The target is a cyclase from Pseudomonadota, possibly one domain of the full protein.

Target sequence: MAAYSLLAADAYASDARLFVHHKVKDFKVWQKSYDSFAPEQKKAGVFKKSVYQSVDDANDVTVIHDFHDVEKAKAFATSPQLAEKMSASGLVGKPDIWITKTAEKN

Starting antibody Fv, with the heavy chain (HC) and light chain (LC) each numbered sequentially: VH: DVKLVESGGGLVKLGGSLKLSCAASGFTFSKYWMSWVRQTPEKRLELVAVIDKDGSITYYPDTVKGRFTISRDNAQNTLYLQMSSLKSEDTALYYCARLNVEYEFALDYWGQGTTLTVSS VL: DVVMTQTPLSLPVSLGDQASISCRSSQSLVLFSNQILLHWYLQKPGQSPKLLIYKASNRASGVPDRFSGSGSGTDFTLKISRVEAEDLGVYFCSQSVVFPATFGGGTKLEIK

Backbone model:
């Protein structure tokens, strides 16, 4: 119980989110390619991922990768594995990539 | 007071192996990402490996991937580079360098370097 | 990999001159957050490189204010307002936007 409680508290202590926004040629083709990336994401420290489509364009995609560590998120954002996967997945134009952390309280 | 001292360089034949060490002092080693950077005989600088604070994440450029392994021992404040299947283009002066994540991965302190020469 | 191109390769100066070194990248070094991931290093004769400027314009600890960095996008400049003997050596620019970090070929600052 104590070890489980400490792990649960640590899981929420300092989360970072890596946002990736881009348009794709075909969402279903992109999704297949994206799903194959899961082992590299886990190795980089991604513990949760979410995929969203624009309500106005199903091929306008926003992806969130959640990390427990801002430094790991920053490193993953520069990684050649991410860059290679995005280029192979049928993107249109260049992606927008940015990182946030849980806002600090007063 | 940050000090990084590399050792273990030498002359090695093609296809050989060598392990480099870097002794760190003057800072809390376990709080920093670390790297190896080499300087070729032509004086070009090339990043060859990166490791996170506890060693759980490593990055390698394709030129050395599968041949080089970066590791660390936080209890001994030591960084390592295990090199194998050495090629002539691996001949270089190898630096241990500290990454500063707040400076967006700038290399804020470098050691003196240790020389690897790969001969046929 | 991101290609970093420095000019000139060699820059002869007299002590007290202003010096200007150019660095160009094969892609933008500006993040969506507007941070600029371009760094400058100085390697003095017989020494290892030392961090001089980080994130395009911020001086590292102990770096005199005669050094200034500027630029955005793909074009960057390092200026030395009055060259001193201790400034001689090879200057390298570097990017950290895409792994692996890559370096320019260097600019040697030397006495005429």
């Amino acid at each position: 119980m104590a070890a489980y409680s400490l792990l649960a508290a640590d899981a929420y202590a300092s989360d970072a989110r890596l946002f990736v926004h881009h348009k794709v040629k075909d969402f279903k083709v992109w999704q297949k390619s994206y799903d194959s990336f899961a082992p590299e994401q886990k190795k980089a420290g991604v513990f949760k991922k979410s995929v969203y489509q624009s309500v106005d364009d199903a091929n306008d995609v926003t992806v969130i990768h959640d990390f427990h560590d801002v430094e790991k998120a920053k490193a993953f954002a520069t990684s050649p594995q991410l860059a290679e996967k995005m280029s192979a997945s049928g993107l249109v134009g260049k992606p927008d990539i940015w990182i946030t952390k849980t806002a600090e309280k007063n | 007071d940050v000090k990084l001292v590399e050792s273990g360089g030498g002359l090695v034949k093609l296809g050989g192996s060598l392990k480099l060490s870097c002794a760190a002092s003057g800072f809390t080693f376990s709080k920093y990402w670390m790297s190896w950077v080499r300087q070729t005989p032509e004086k070009r600088l090339e990043l060859v490996a990166v490791i996170d604070k506890d060693g759980s994440i490593t990055y390698y450029p394709d030129t050395v991937k599968g041949r080089f392994t970066i590791s660390r021992d936080n209890a001994q404040n030591t960084l390592y580079l295990q090199m194998s299947s050495l090629k002539s283009e691996d001949t270089a002066l190898y630096y241990c360098a500290r990454l500063n994540v707040e400076y967006e991965f700038a290399l804020d302190y470098w050691g003196q370097g240790t020389t690897l020469t790969v001969s046929s | 990999d991101v290609v970093m191109t420095q000019t000139p390769l060699s820059l002869p100066v007299s002590l007290g001159d202003q010096a200007s070194i150019s660095c160009r990248s094969s892609q933008s070094l500006v993040l969506f957050s507007n941070q600029i991931l371009l760094h400058w290093y100085l390697q003095k004769p017989g020494q290892s490189p030392k961090l001089l400027i980080y994130k395009a314009s911020n001086r590292a600890s102990g770096v005199p204010d005669r050094f200034s960095g500027s630029g955005s996008g793909t074009d960057f400049t390092l200026k030395i307002s009055r060259v001193e003997a201790e400034d001689l050596g090879v200057y390298f620019c570097s990017q950290s936007v895409v792994f692996p970090a890559t370096f320019g070929g260097g600019t040697k600052l030397e006495i005429k």

All structures here were computed rather than measured, so every effect on binding is a prediction.

The first candidate changed LC Phe32 to Tyr in CDR-L1 and LC Val98 to Ile in CDR-L3. Predicted binding was stronger, and it became the running best. Phe32 had rested against the target's Asp96 and Trp98, whereas Tyr32, in a shifted pose, lay against Ala77, Ile97 and Ile99, a nonpolar patch where helix meets strand. Val98 had only grazed the target's Thr78, while the longer Ile reached Pro80. HC Tyr59 lost its contact with the target's Ala75. Better nonpolar packing may explain the gain, but neither mutation can be credited alone.

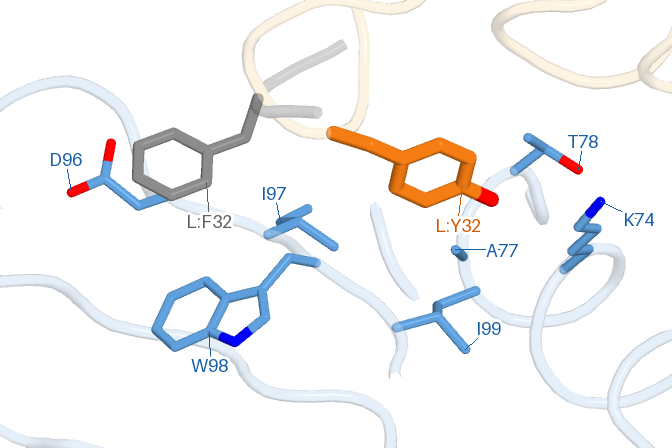
LC Phe32 to Tyr near target Ala77, Asp96, Ile97, Trp98 and Ile99, with the old side chain gray, the new one orange and the target's residues blue. These views use one predicted model apiece and draw its polar contacts as dashes; the text follows the consensus of the predictions, so the two can differ.

Changing HC Trp33 to Lys in CDR-H1 was expected to reduce affinity greatly. The tryptophan had hydrogen-bonded to the target's Glu71 and lain against Glu71, Lys72 and Ala75. Lysine could in principle pair with the glutamate, but it lacks a broad, rigid face, and the complex could not be modelled reliably.

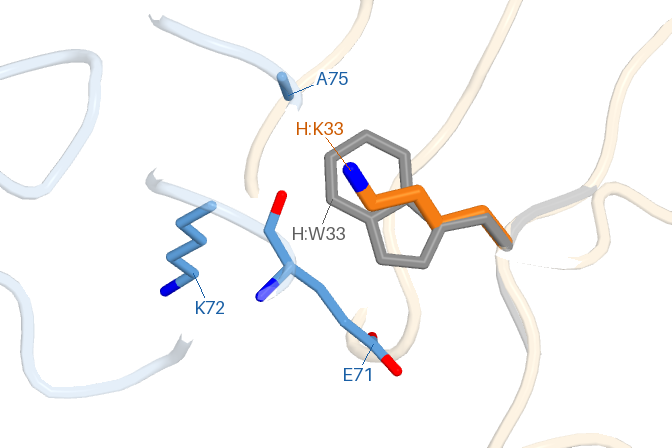
HC Trp33 to Lys, overlaid on the earlier pose, with target Glu71, Lys72 and Ala75.

The next candidate changed HC Trp33 to His. Predicted affinity fell sharply, again without a dependable pose. Histidine is aromatic and can donate a hydrogen bond, but is much smaller. Together, these replacements suggested that the target helix needs the size and reach of the indole as well as a partner for its Glu71. Trp33 stayed.

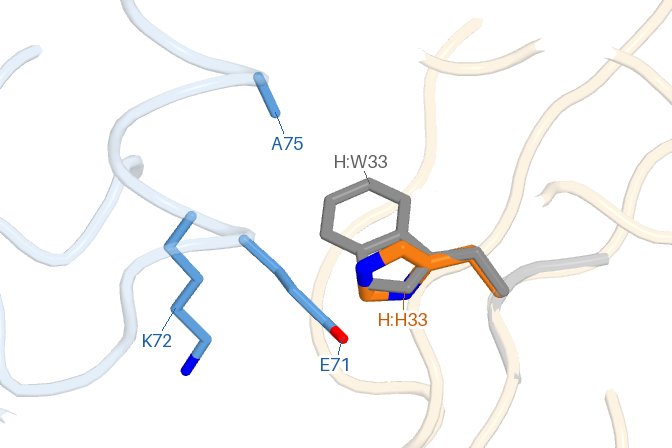
HC Trp33 to His, overlaid on the earlier pose, with target Glu71, Lys72 and Ala75.

HC Gly55 to Ser, in CDR-H2, was expected to enhance affinity and was carried forward. Neither residue made steady contact with the target. However, neighboring HC Ser56 gained a hydrogen bond to the target's Lys72, and LC Ser33 gained a backbone-to-backbone bond with its Ile97. The benefit was probably indirect, perhaps because a less flexible residue settled the loop.

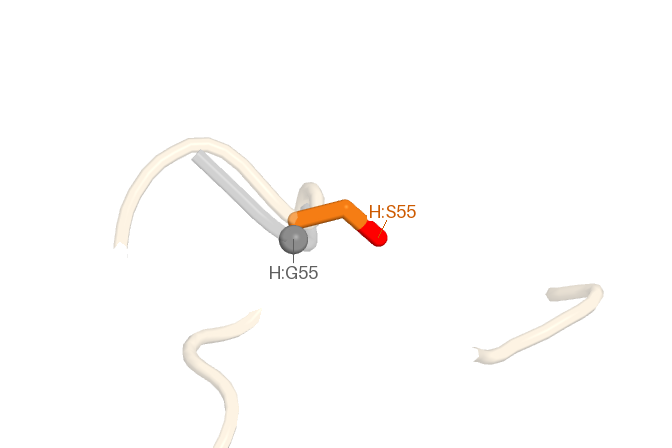
HC Gly55 to Ser, with no target residue close enough to be drawn.

Combining LC Ser33 to Trp with LC Ile98 to Tyr gave a candidate expected to be a much weaker binder. Ser33 had hydrogen-bonded to the target strand at the backbones of Ile97 and Ile99, while Ile98 had touched the target's Pro80. No convincing pose emerged with the two aromatics. Either could have crowded a close-fitting site, and both were discarded.

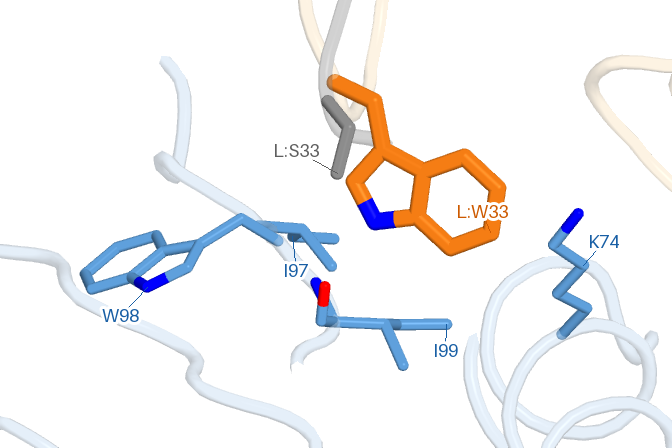
LC Ser33 to Trp beside target Ile97, Trp98 and Ile99.

Another candidate paired HC Ile57 to Trp in CDR-H2 with HC Phe105 to Leu in CDR-H3. Its predicted binding was far weaker than that of the running best. Ile57 had leaned on the target's Lys72, and Phe105 on its Lys74 and Ala75. Added bulk at one site or a lost ring at the other might have spoiled the fit to the helix, but the model was too uncertain to say.

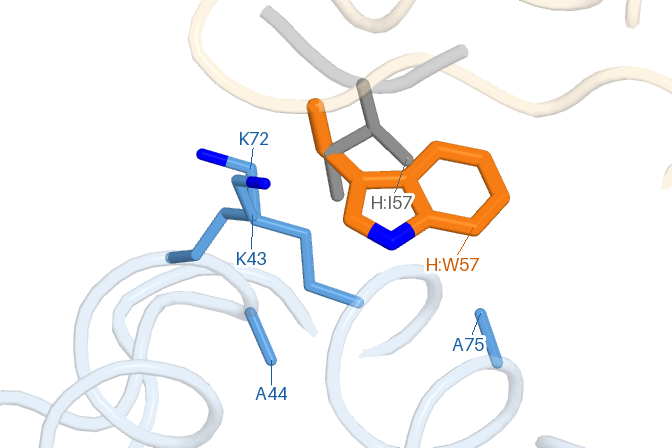
HC Ile57 to Trp near target Lys43, Ala44, Lys72 and Ala75.

With LC Ser33 to Asn and LC Leu37 to Phe, both in CDR-L1, predicted affinity increased greatly, and this candidate became the running best. Asn33 preserved serine's hydrogen bonds to the backbones of the target's Ile97 and Ile99 and added contact with Trp98. A slightly longer polar side chain seemed well suited to the exposed strand. Phe37, like the leucine before it, only brushed the target's Thr78, so the contacts did not reveal its contribution.

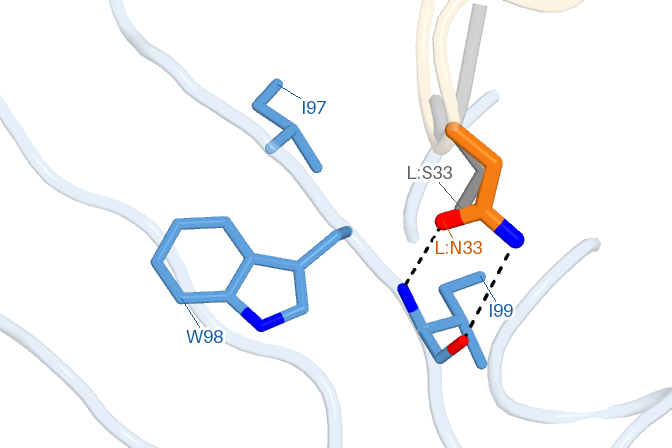
LC Ser33 to Asn beside target Ile97, Trp98 and Ile99.

Reverting LC Asn33 to Ser, with Phe37 retained, made predicted binding weaker. The hydrogen bonds to the target strand survived, but the contact with its Trp98 disappeared. This comparison showed that asparagine had value of its own, plausibly through that extra packing, and it was kept.

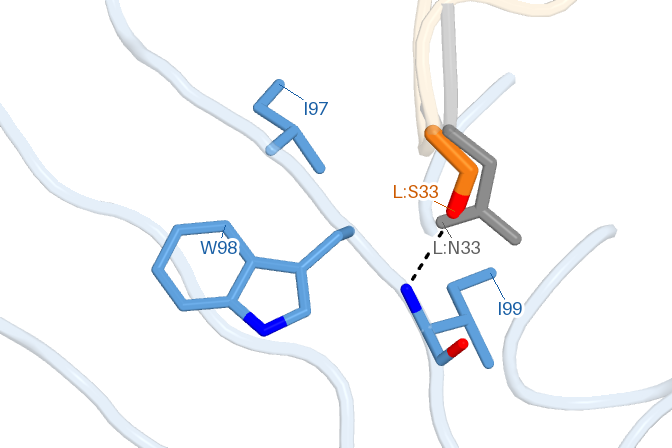
LC Asn33 to Ser beside target Ile97, Trp98 and Ile99.

LC Tyr32 to Arg was expected to reduce affinity substantially. In the running best, tyrosine nestled among the target's Lys74, Ala77, Ile97 and Ile99. Arginine instead formed a salt bridge with the target's Asp96 and lay against Trp98. Meanwhile, LC Leu31 lost contact with the target's Ala77 and Thr78, and LC Asn33 lost its backbone bond to Ile97. The new charge pair apparently could not repay the disruption of the loop's other contacts.

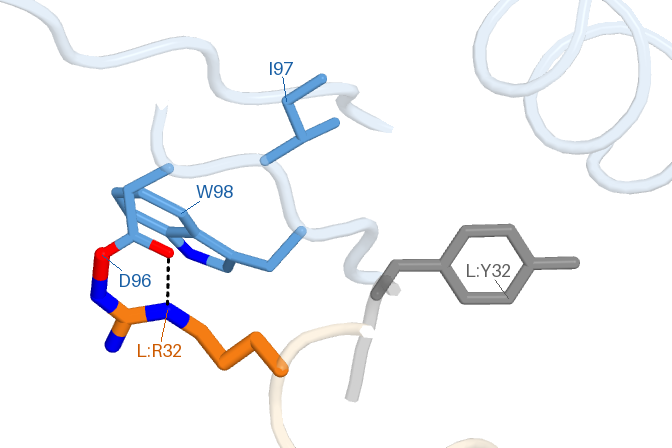
LC Tyr32 to Arg, with the earlier binder overlaid on the new pose, near target Asp96, Ile97 and Trp98.

A candidate restoring two starting residues, LC Tyr32 to Phe and LC Ile98 to Val, was expected to be a weaker binder. Phe32 touched the same target residues as tyrosine had, and Val98 still reached the target's Pro80, so the contacts did not explain the decline. The result again favored Tyr32 and Ile98 as a pair, without separating their effects.

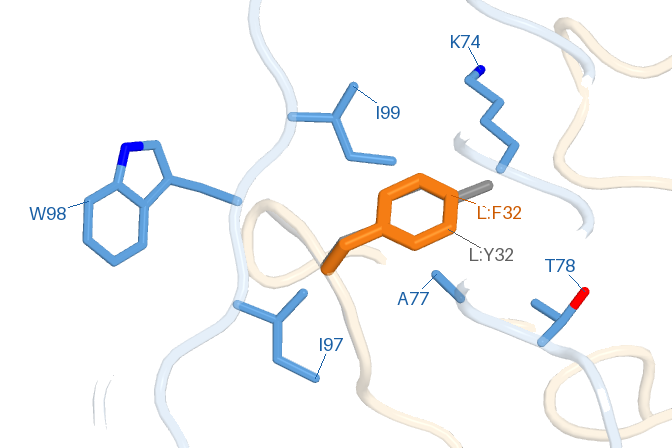
LC Tyr32 to Phe among target Lys74, Ala77, Ile97 and Ile99.

When LC Tyr32 to Gly was combined with LC Val97 to Leu in CDR-L3, predicted affinity decreased steeply. No trustworthy pose was found. Glycine removed the ring that had spanned the target's helix and strand, whereas Val97 had made only glancing contact with its Thr78. Losing the ring was the likelier cause, although the leucine may have contributed.

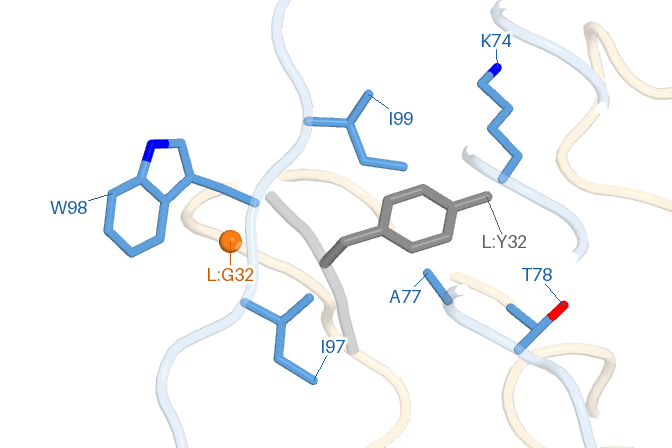
LC Tyr32 to Gly among target Lys74, Ala77, Ile97 and Ile99.

For HC Phe105 to Tyr, predicted binding was weaker. Phenylalanine had lain along the target's Lys74. Tyrosine instead hydrogen-bonded to the backbone of the target's Ala75 and touched Thr78, and HC Val101 lost its backbone hydrogen bond to Lys74. Accommodating the hydroxyl seemed to cost CDR-H3 more of its hold on that lysine than the new bond returned, so Phe105 stayed.

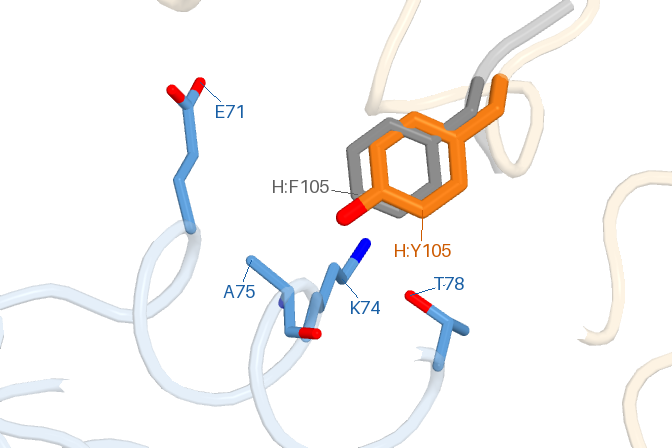
HC Phe105 to Tyr near target Lys74, Ala75 and Thr78.

LC Tyr32 to Ala together with LC Ser96 to Glu in CDR-L3 was expected to reduce affinity severely. The binder could not be placed with any certainty. A methyl group could hardly fill tyrosine's space beside the target's Ala77, Ile97 and Ile99. Glutamate also introduced bulk and charge where serine had just skimmed the target's Thr78, so either mutation could have done harm.

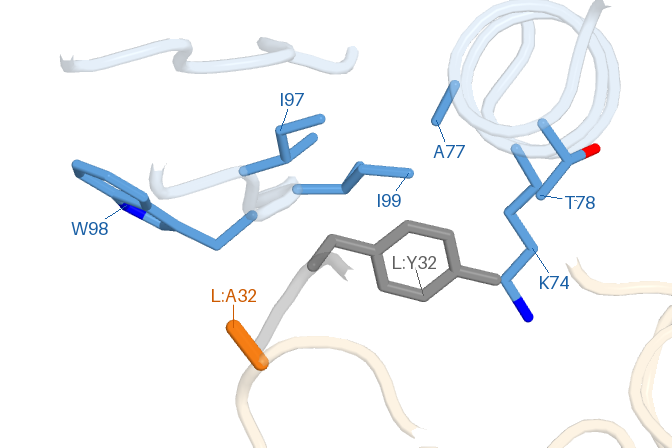
LC Tyr32 to Ala among target Lys74, Ala77, Ile97 and Ile99.

The candidate carrying LC Tyr32 to Gln and LC Phe37 to His had much lower predicted affinity. Gln32 kept contact with the target's Ile97 and Ile99 but lost Lys74 and Ala77, in effect reaching the strand without the helix. His37 remained at the fringe of the target's Thr78, as phenylalanine had. The loss fitted a preference for an aromatic ring at LC position 32, though a cost from the more polar histidine could not be excluded.

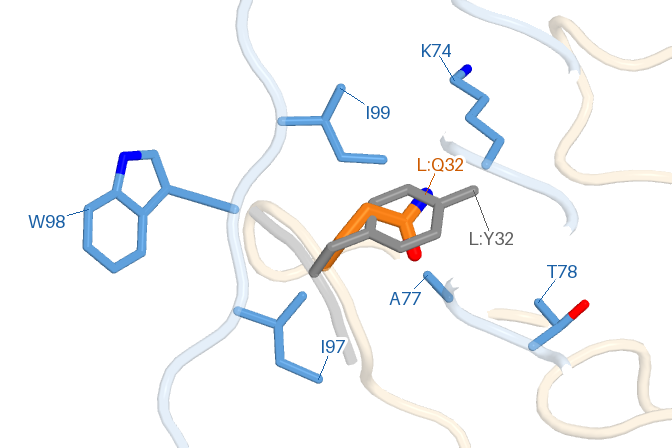
LC Tyr32 to Gln among target Lys74, Ala77, Ile97 and Ile99.

Introducing HC Ile57 to Arg and HC Glu104 to Tyr in CDR-H3 produced an expected far weaker binder. Ile57 by then had only light contact with the target's Lys72 and Ala75, but Glu104 formed a salt bridge with its Lys74. The mutations removed that acidic partner and put a positive charge near a lysine-bearing helix. Both were plausible liabilities, but no reliable structure was available to distinguish them.

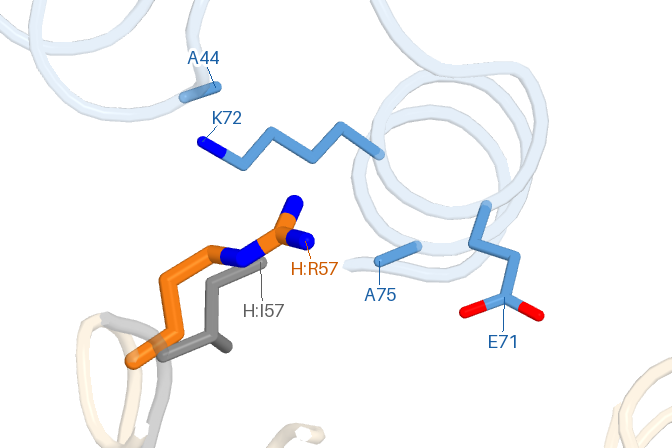
HC Ile57 to Arg, overlaid on the earlier pose, near target Glu71, Lys72 and Ala75.

Predicted affinity decreased with LC Leu31 to Asn in CDR-L1. Leucine had covered the target's Ala77 and Thr78. Asparagine exchanged that packing for a hydrogen bond to the backbone of Ala77, and the backbone bond from HC Val101 to the target's Lys74 was lost. This part of the helix appeared to prefer nonpolar cover to an added polar contact.

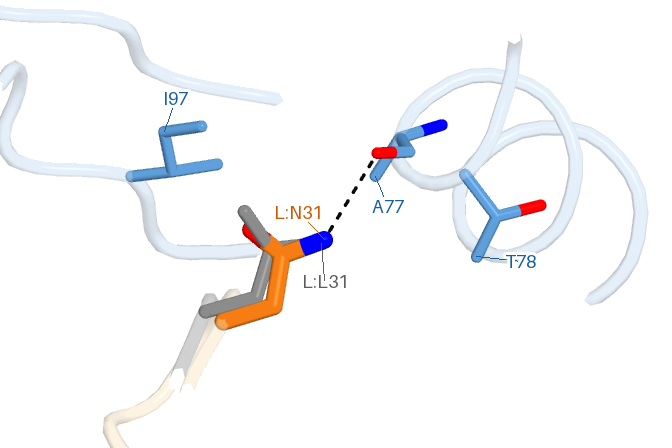
LC Leu31 to Asn near target Ala77, Thr78 and Ile97.

HC Phe105 to Met, paired with LC Asn33 to Asp, made predicted binding much weaker. The resulting pose was too uncertain to interpret. Methionine replaced the flat ring beside the target's Lys74 with a flexible chain. Aspartate kept asparagine's shape but was charged and lacked its side-chain hydrogen-bond donor, which might suit the target backbone around Ile99 poorly. Their separate costs remained unknown.

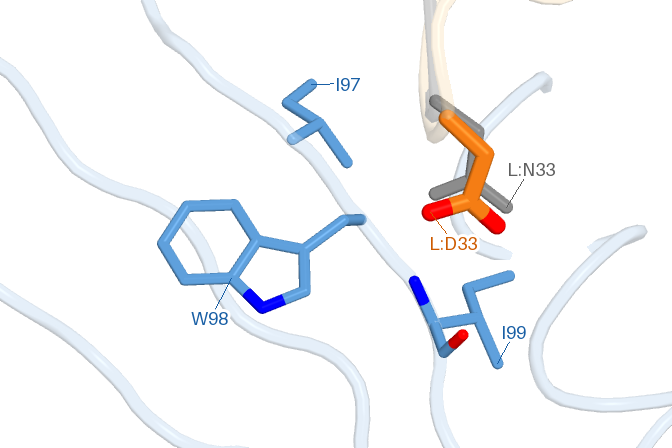
LC Asn33 to Asp beside target Ile97, Trp98 and Ile99.

Changing LC Ser96 to Glu and LC Phe99 to Gly, both in CDR-L3, was expected to reduce affinity greatly. Phe99 had made a backbone-to-backbone hydrogen bond with the target's Thr78, whereas Gly99 only brushed Thr78 and Pro80. Glu96 stayed as marginal a contact as serine. LC Tyr32 gained contact with the target's Thr78, but LC Leu31 lost Ala77. Glycine can make the same backbone bond, so its loss suggested a change in loop shape, which either mutation could have caused.

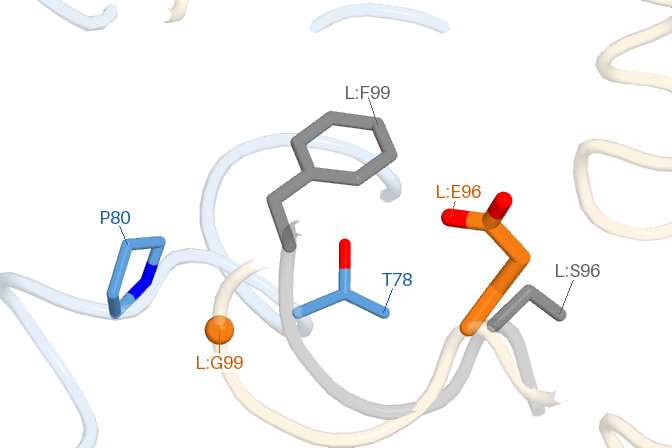
LC Phe99 to Gly and LC Ser96 to Glu near target Thr78 and Pro80.

The overall best candidate carried HC Gly55 to Ser and, on the LC, Phe32 to Tyr, Ser33 to Asn, Leu37 to Phe and Val98 to Ile. Its predicted binding was far stronger than that of the starting antibody, and its interface was modelled with confidence.

Final sequence: VH: DVKLVESGGGLVKLGGSLKLSCAASGFTFSKYWMSWVRQTPEKRLELVAVIDKDSSITYYPDTVKGRFTISRDNAQNTLYLQMSSLKSEDTALYYCARLNVEYEFALDYWGQGTTLTVSS VL: DVVMTQTPLSLPVSLGDQASISCRSSQSLVLYNNQIFLHWYLQKPGQSPKLLIYKASNRASGVPDRFSGSGSGTDFTLKISRVEAEDLGVYFCSQSVIFPATFGGGTKLEIK

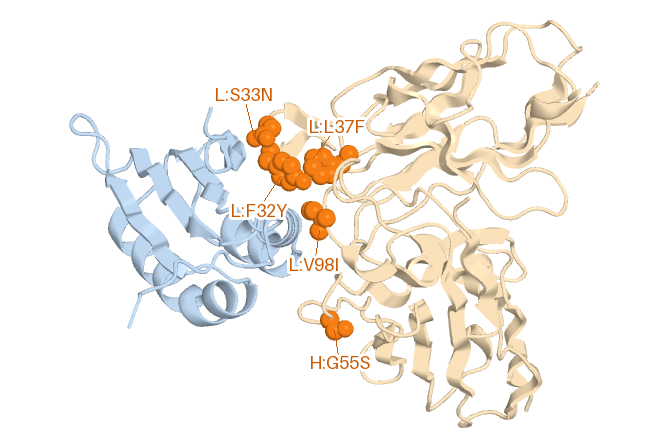
The whole final complex, with the target pale blue, the binder pale orange and the side chains that differ from the start as orange spheres.

For this target, the predictions favored a binder that gripped both the helical region from Glu71 to Pro80 and the strand from Ile97 to Ile99. The HC supplied the charge pairs, with Lys53 meeting the target's Glu71 and Glu104 meeting its Lys74. Around them, the favored residues were the large, hydrogen-bonding Trp33 against the target's Glu71 and Ala75, Val101 with its backbone bond to Lys74, and the nonpolar ring of Phe105 along that lysine. HC Ser55 appeared to help indirectly.

On the LC, the predictions favored nonpolar Leu31 over the target's Ala77 and Thr78, aromatic Tyr32 between helix and strand, and neutral, polar Asn33 bonding to the strand's backbone while touching Trp98. LC Ile98 covered the target's Pro80, and LC Phe99 held a backbone bond to Thr78. The role of LC Phe37 remained unresolved.

The predictions argued against replacing HC Trp33 with a smaller residue or LC Tyr32 with a nonaromatic one. Less certainly, since these mutations came in pairs, they disfavored bulky aromatics at LC positions 33 and 98, glutamate at LC position 96, glycine at LC position 99 and large residues at HC position 57. They also cautioned against buying a new salt bridge or hydrogen bond at the expense of existing packing and backbone contacts, a trade that lowered predicted affinity at LC positions 31 and 32 and HC position 105.